A glutamate at the start of a helix stood out in the binding site of the TipAS antibiotic-recognition domain-containing protein. Its backbone offered a hydrogen bond to an 80-residue minibinder, while its side chain lay near both positive and negative binder residues. All structures and outcomes described here were computed, not measured.

Target sequence: MKPILSRPQLNYTKAKTKFEDRAKVLEKKIEETQKLQEITEEVMEGLVLETGFHDAYVALTQAENELIEWSRVTMKHEKEYKDNKEAIDNFYSNVNASPELRAQLINLAMKVR

Starting binder: MKRKINAKLFAKAVRYIYAYRTGKEPGEVSEEELEELKRQYEEMEEEAEKNGGPSDRRRFLFNLLLEFLIIRELFERRRR

Structure prediction before any mutation:
């Protein structure tokens, strides 16, 4: 079945694509700039902003947070949540302490209907 | 202040983060490259402490290096 994405799932997908694009733009701009000058921290800060990488990074993080919260709310109505409440609540409570757990949660959230 | 950054290694860190955040395989980072990125991170941290915290933009670069170091550790644990 080709899923109809919820609004948070769609927003995450768009933010991920934009992040990928801006990361590639930044890499190219760094390479080009390095040929012309030595890159200081101040120059790099400028490149990060002017390429849109900073904005894309922030937007992806925000879309991830919203996706995770949406999945948490949606999960509360599931029988599985009611049967495993403490374990699932712990899972969500620790999402920011572990990049690995956060990634797993995002993957699961993209499978929720 | 005009502290030099190793731009090639920073771009590598960006690529590593991008791969992780989008579910792709990261490129390789040698132990020498890792140590240099750690050194850059430590220099930024030291300067931030002297100045009462990093500027908003420098905070972002600092956070990127930190994220890279954390992600690299996670990948190494999986390879064990």
């Amino acid at each position: 079945m080709k899923p109809i994405l919820s609004r948070p799932q769609l927003n995450y997908t768009k933010a991920k694509t934009k992040f990928e694009d801006r990361a590639k733009v930044l890499e190219k701009k760094i390479e080009e700039t390095q040929k012309l000058q030595e890159i200081t921290e101040e120059v790099m800060e400028g490149l990060v902003l002017e390429t849109g990488f900073h904005d894309a990074y922030v937007a992806l993080t925000q879309a991830e947070n919203e996706l995770i919260e949406w999945s948490r709310v949606t999960m509360k109505h599931e029988k599985e949540y009611k049967d495993n409440k403490e374990a699932i609540d712990n899972f969500y409570s620790n999402v920011n302490a572990s990049p690995e757990l956060r990634a797993q949660l995002i993957n699961l959230a993209m499978k929720v209907r | 202040m005009k502290r030099k950054i190793n731009a090639k290694l920073f771009a590598k860190a960006v690529r590593y983060i991008y791969a992780y955040r989008t579910g792709k395989e990261p490129g390789e980072v040698s132990e020498e490259e890792l140590e240099e990125l750690k050194r850059q991170y430590e220099e930024m941290e030291e300067e931030a402490e002297k100045n009462g915290g990093p500027s908003d933009r420098r905070r972002f670069l600092f956070n990127l290096l930190l994220e890279f170091l954390i992600i690299r550790e996670l990948f190494e644990r999986r390879r064990r």

That glutamate, target Glu41, formed an acidic patch with Glu38 and Glu45, beside a largely hydrophobic surface that included Met44, Phe53 and Tyr57. The binder covered the site mainly with its N-terminal loop and helices 1 and 3. Each trial was compared with the working design, the best sequence up to that point.

Trial 1, Arg58→Ala, ranked far lower than the starting binder. From helix 3, Arg58 had formed salt bridges with target Glu41 and Glu45. Alanine has neither the reach nor the charge to pair with them, which probably explains why the variant could not be placed reliably on the target.

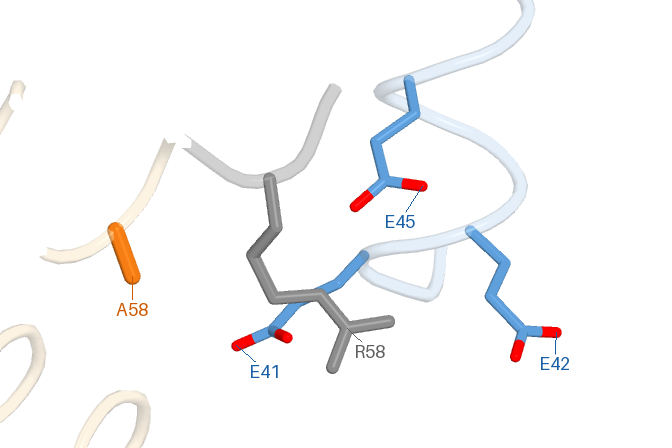
Arg58→Ala overlaid on the earlier pose, with the old side chain gray, the new one orange, and target Glu41, Glu42 and Glu45 blue. In every panel, a dashed line is a polar contact in that particular model; some don't hold up in repeat predictions, and the text doesn't count them.

Trial 2 combined Lys2→Tyr, Tyr18→Gln and Glu47→Leu, for a large predicted loss. Tyr18 in helix 1 had rested against target Phe19, Glu20 and Ala23 and hydrogen-bonded to Glu20. Lys2 had only grazed the target, and Glu47 in helix 2 had sat near the like charge of target Glu41. Any relief of that repulsion was apparently outweighed, but the responsible substitution could not be singled out.

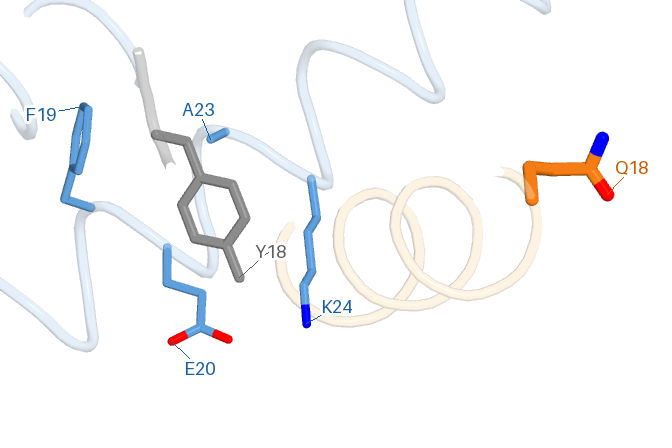
Tyr18→Gln superimposed on the earlier pose, beside target Phe19, Glu20, Ala23 and Lys24.

In trial 3, Tyr20→His with Arg21→Tyr was predicted to destabilize the complex severely. Both sat in helix 1, where Tyr20 had hydrogen-bonded to the backbone of target Pro99 and Glu100. Arg21 had lain against target Phe19 and Leu60, with a hydrogen bond to Thr61 and a salt bridge to Glu64. Histidine may have been too short to reach the backbone, and tyrosine could not supply arginine's charge.

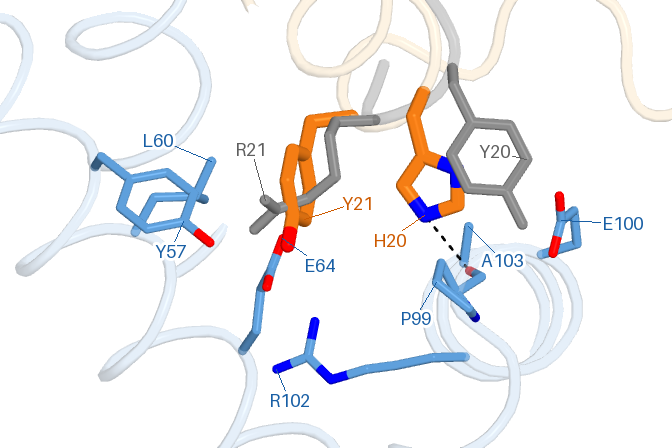
Tyr20→His and Arg21→Tyr among target Tyr57, Leu60, Glu64, Pro99 and Glu100.

Trial 4, Lys24→Arg, was expected to reduce affinity. The loop residue Lys24 had made a salt bridge with target Glu20. Arginine kept the charge, so its broader tip perhaps fitted less well, although the modelled arrangement was too uncertain to show this.

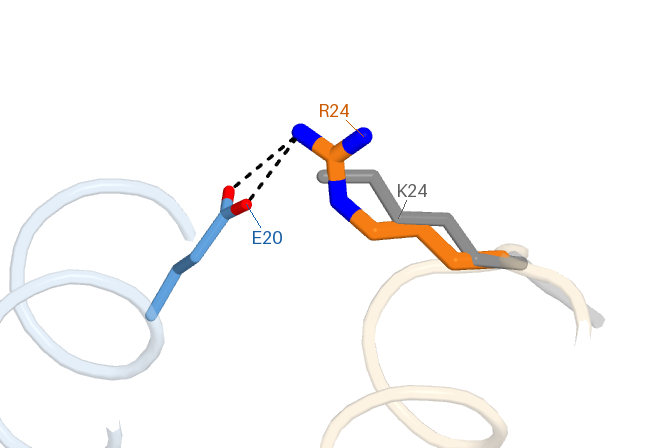
Lys24→Arg next to target Glu20.

Ile70→Glu, in trial 5, ranked much lower. Ile70 in helix 3 had leaned on target Pro99. A proline ring offers a nonpolar surface and no hydrogen-bond donor, so a carboxylate there would probably shed water with little in return.

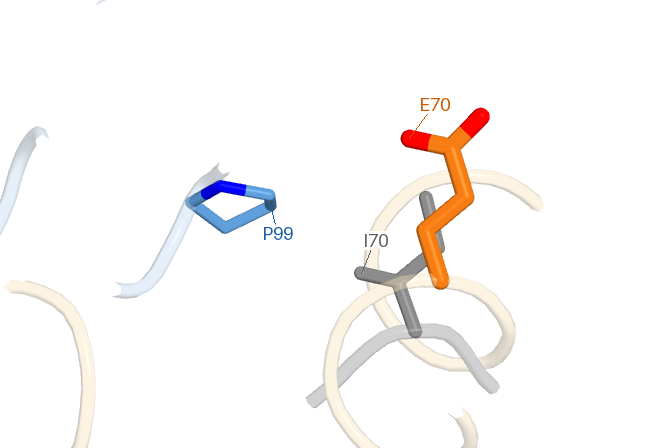
Ile70→Glu facing target Pro99.

Trial 6 paired Met1→Arg with Lys2→Arg and brought a steep predicted loss. Met1 had made no lasting contact, and Lys2 had merely brushed target Thr40 and Glu42. These contacts did not explain the result, but they showed that extra positive charge near an acidic patch need not help.

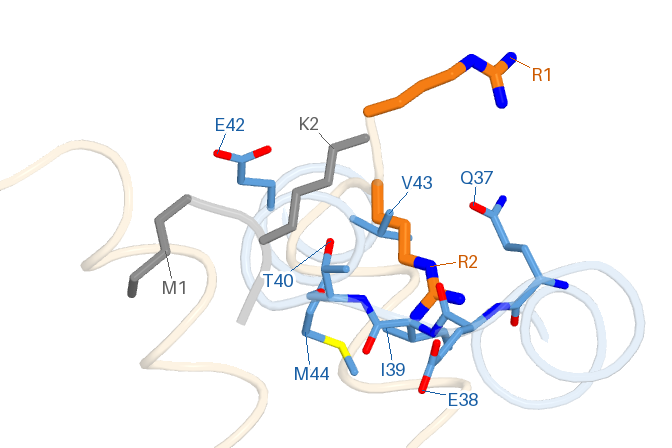
Met1→Arg and Lys2→Arg overlaid on the earlier pose, near target Glu38, Ile39, Thr40 and Glu42.

Trial 7, Arg21→Leu plus Phe60→Met, was expected to reduce affinity sharply. Leucine could not reproduce the polar links from Arg21 to target Thr61 and Glu64. Phe60 in helix 3 had nestled among target Val48, Phe53, His54 and Tyr57, where a rigid ring plausibly fitted better than flexible methionine. Either change, or both, could have caused the drop.

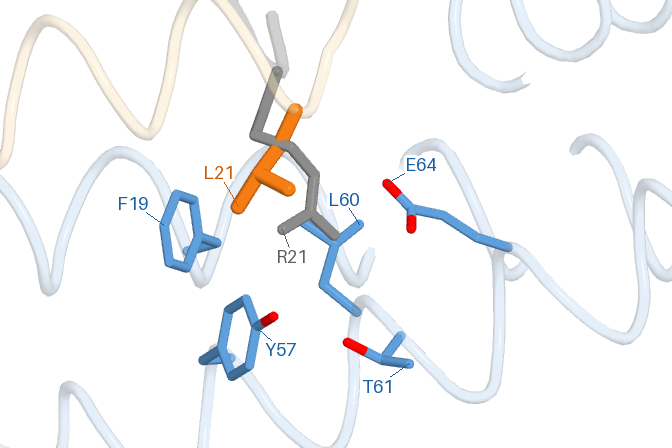
Arg21→Leu with target Phe19, Tyr57, Leu60, Thr61 and Glu64.

With Tyr18→Phe, trial 8 ranked lower. The substitution kept the ring that had covered target Phe19 and Ala23 but removed the hydroxyl bonded to target Glu20. A polar tip may therefore have mattered here, though the variant gave no dependable structure to check.

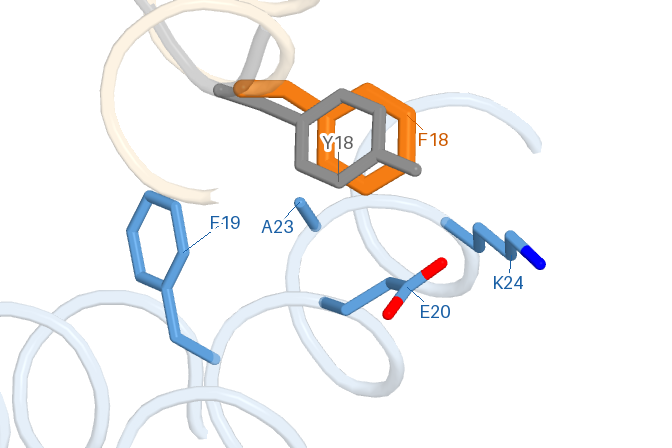
Tyr18→Phe beside target Phe19, Glu20, Ala23 and Lys24.

Trial 9 introduced Arg3→Gln, Phe10→Trp and Arg15→Ile, which together were predicted to destabilize the complex greatly. Arg3 had lain against target Glu41, their backbones hydrogen-bonded. In helix 1, Phe10 had touched target Met44, and Arg15 had formed a salt bridge with target Glu27. Glutamine could in principle keep a backbone bond, so crowding by tryptophan or the missing salt bridge seemed likelier causes, though neither was tested alone.

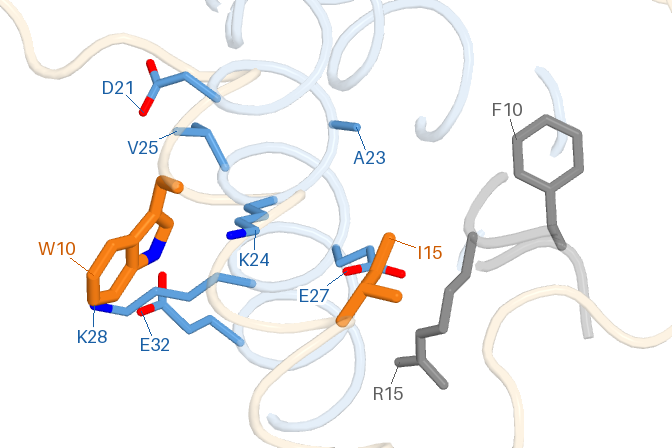
Phe10→Trp and Arg15→Ile placed on the earlier pose, with target residues including Ala23, Lys24 and Glu27.

Trial 10, comprising Tyr20→Val, Glu47→Gln and Arg57→Gln, ranked far lower. Valine could not make the hydrogen bonds from Tyr20 to the target backbone at Pro99 and Glu100. That was a plausible cause, but the trial also neutralized the charge near target Glu41 and shortened a side chain that had lain along target Glu45 and Leu49.

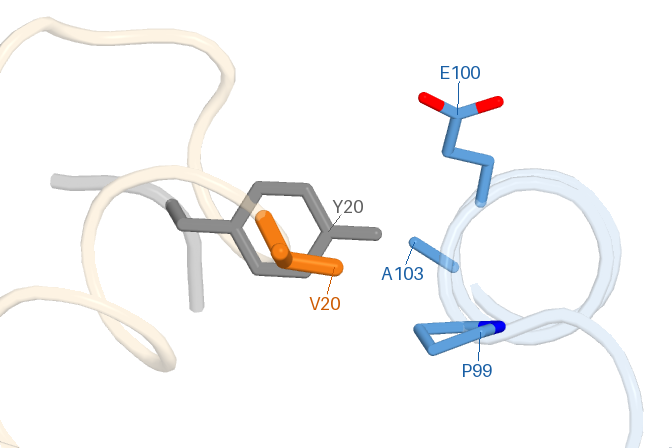
Tyr20→Val near target Pro99, Glu100 and Ala103.

Trial 11 combined Gly53→Asn, Arg57→Leu and Arg78→Lys, for a predicted gain. In helix 3, Arg57 had contacted target Glu45 and Leu49 without forming a salt bridge. Leucine kept those contacts and added target His54, suggesting that the position called for packing more than charge. Lys78 formed a salt bridge with target Glu100, where arginine had made no steady contact, while loop position 53 stayed uninvolved. The credit could not be divided, and all three substitutions entered the working design.

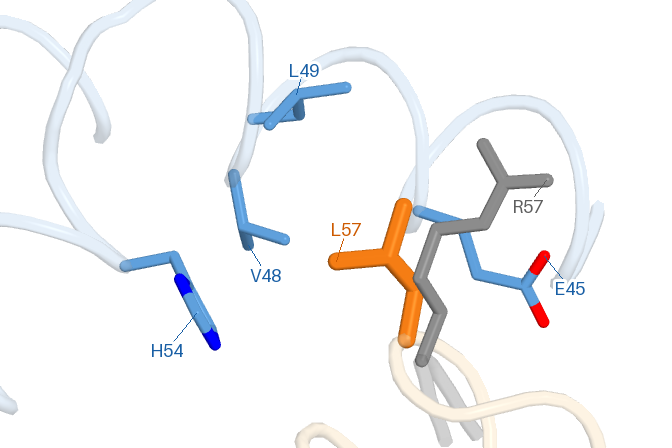
Arg57→Leu among target Glu45, Val48, Leu49 and His54.

In trial 12, Ile5→Val with Leu57→Val was expected to reduce affinity greatly relative to the new working design. Ile5 had fastened the N-terminal loop against target Ile39, Thr40 and Met44, with a backbone hydrogen bond to Ile39. Leu57 had reached target Glu45, Leu49 and His54. Valine is a carbon smaller than either residue and may have left gaps at one or both sites.

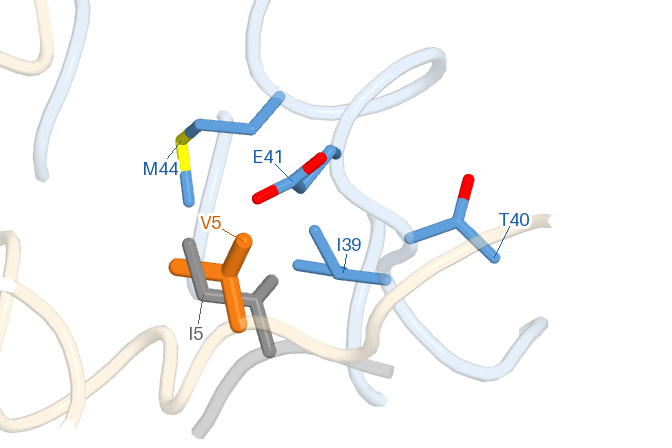
Ile5→Val alongside target Ile39, Thr40, Glu41 and Met44.

Trial 13, Ala11→Ser and Arg58→Gln, produced a large predicted loss. Serine put a hydroxyl where Ala11 in helix 1 had met the nonpolar target Ile30. Glutamine removed the charge that Arg58 had shared in salt bridges with target Glu41 and Glu45. The result agreed with trial 1 in pointing to a need for that charge, although serine may have contributed.

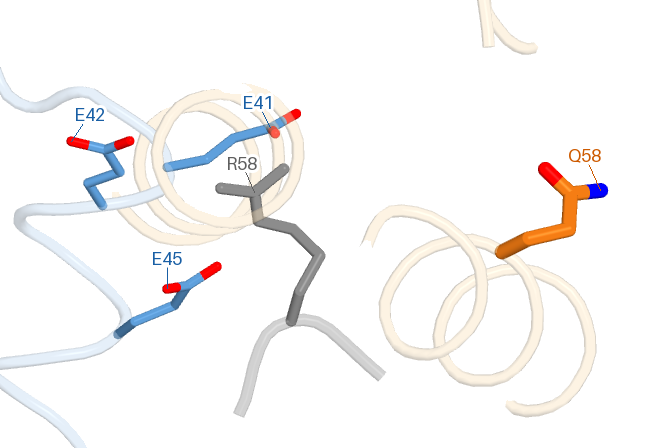
Arg58→Gln superimposed on the earlier pose, with target Glu41, Glu42 and Glu45.

Met1→Ser and Lys8→Asn, in trial 14, were predicted to stabilize the complex. Ser1 hydrogen-bonded to target Glu41, whereas methionine had found no regular partner. In helix 1, Asn8 only skimmed target Gln34, against which lysine had rested. The new hydrogen bond offered a possible explanation, but the effects were not separated. Both substitutions were carried forward.

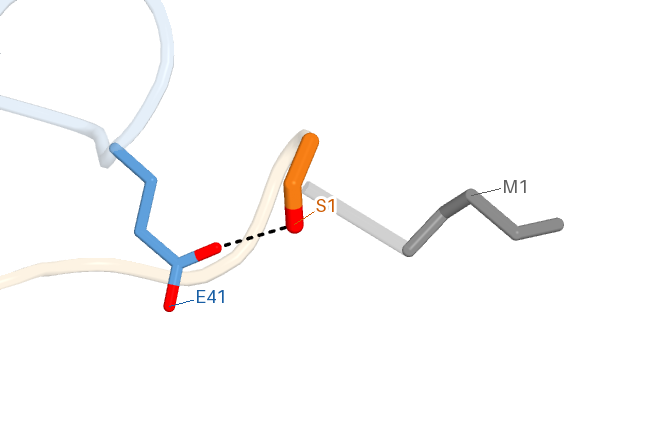
Met1→Ser near target Glu41, with the old binder overlaid on the new pose.

Trial 15, Lys4→Arg, left the ranking essentially unchanged. From the N-terminal loop, either side chain lay against target Glu38 and formed a salt bridge with it. This position apparently tolerated the exchange that position 24 had not. The working design kept Lys4.

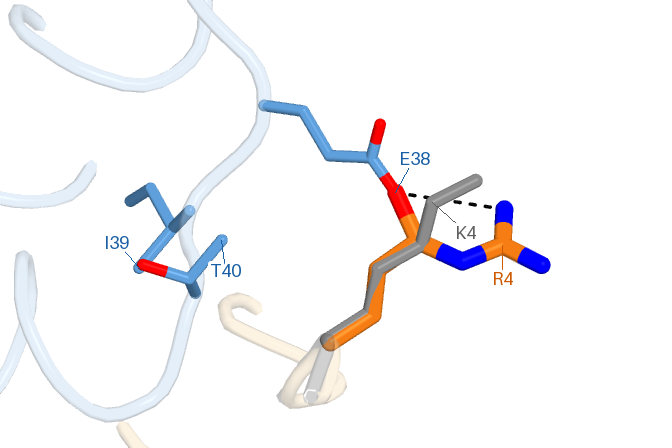
Lys4→Arg beside target Glu38, Ile39 and Thr40.

Trial 16, Tyr18→Glu, was expected to enhance affinity. In the working design, Tyr18 still touched target Phe19 and Ala23 but no longer hydrogen-bonded to Glu20. Glutamate contacted all of these residues, bringing its negative charge close to that of target Glu20. A preference for a polar tip would fit trial 8, and glutamine had been tried only alongside other changes. Even so, like charges should repel, and the contacts did not explain the gain. Glu18 was retained.

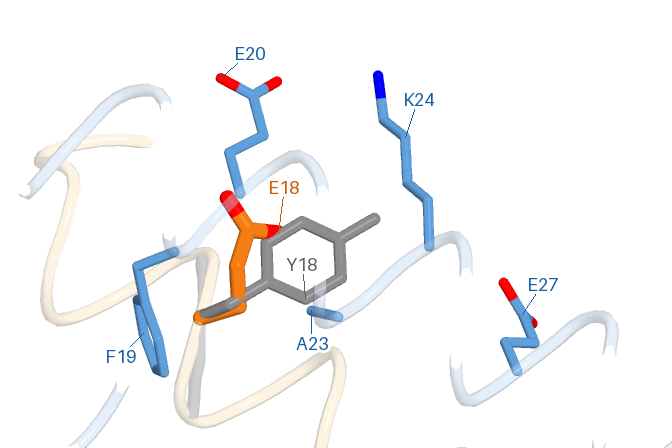
Tyr18→Glu with target Phe19, Glu20, Ala23, Lys24 and Glu27.

The best design overall carried Met1→Ser, Lys8→Asn, Tyr18→Glu, Gly53→Asn, Arg57→Leu and Arg78→Lys. It ranked far higher than the starting binder, and its interface was predicted with confidence, although the Ser1 hydrogen bond was no longer among its contacts.

Final binder: SKRKINANLFAKAVRYIEAYRTGKEPGEVSEEELEELKRQYEEMEEEAEKNGNPSDLRRFLFNLLLEFLIIRELFERKRR

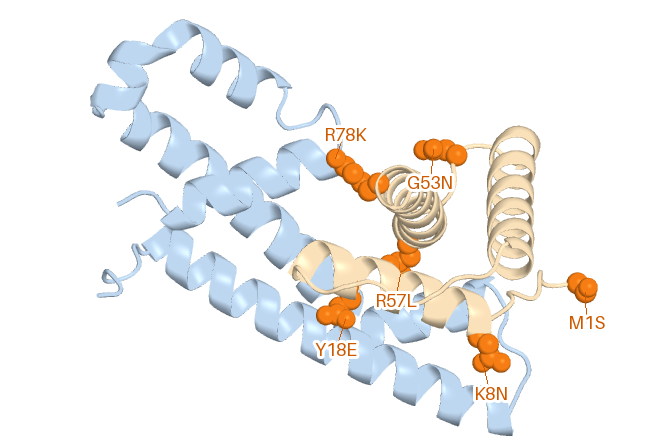
The whole final complex, with the target pale blue, the binder pale orange and the side chains that differ from the start as orange spheres.

The predictions favored a binder that met the target's glutamates with well-placed positive charges. The clearest case was Arg58, facing target Glu41 and Glu45. Lysine was preferred at position 24, opposite target Glu20, while lysine or arginine served at position 4, opposite target Glu38. Binder Arg15, Arg21 and Lys78 paired with target Glu27, Glu64 and Glu100, respectively, though none was tested alone. Position 18 was the exception, favoring glutamate despite its acidic neighbor.

The favored design also matched nonpolar surfaces with full-sized hydrophobic side chains: Ile5 and Phe10 on target Met44, Leu57 on target Leu49, Phe60 among the target's aromatic rings, and Ile70 on target Pro99. Hydrogen bonds to the target backbone came from the main chain at binder positions 3 and 5 and from Tyr20. The predictions argued most directly against stripping the side chain from Arg58, putting an acid at position 70, or using phenylalanine at 18 or arginine at 24. On the weaker evidence of combined substitutions, they also discouraged replacing Tyr20 or Arg21, shrinking the hydrophobic contacts, and adding arginines at the N-terminus.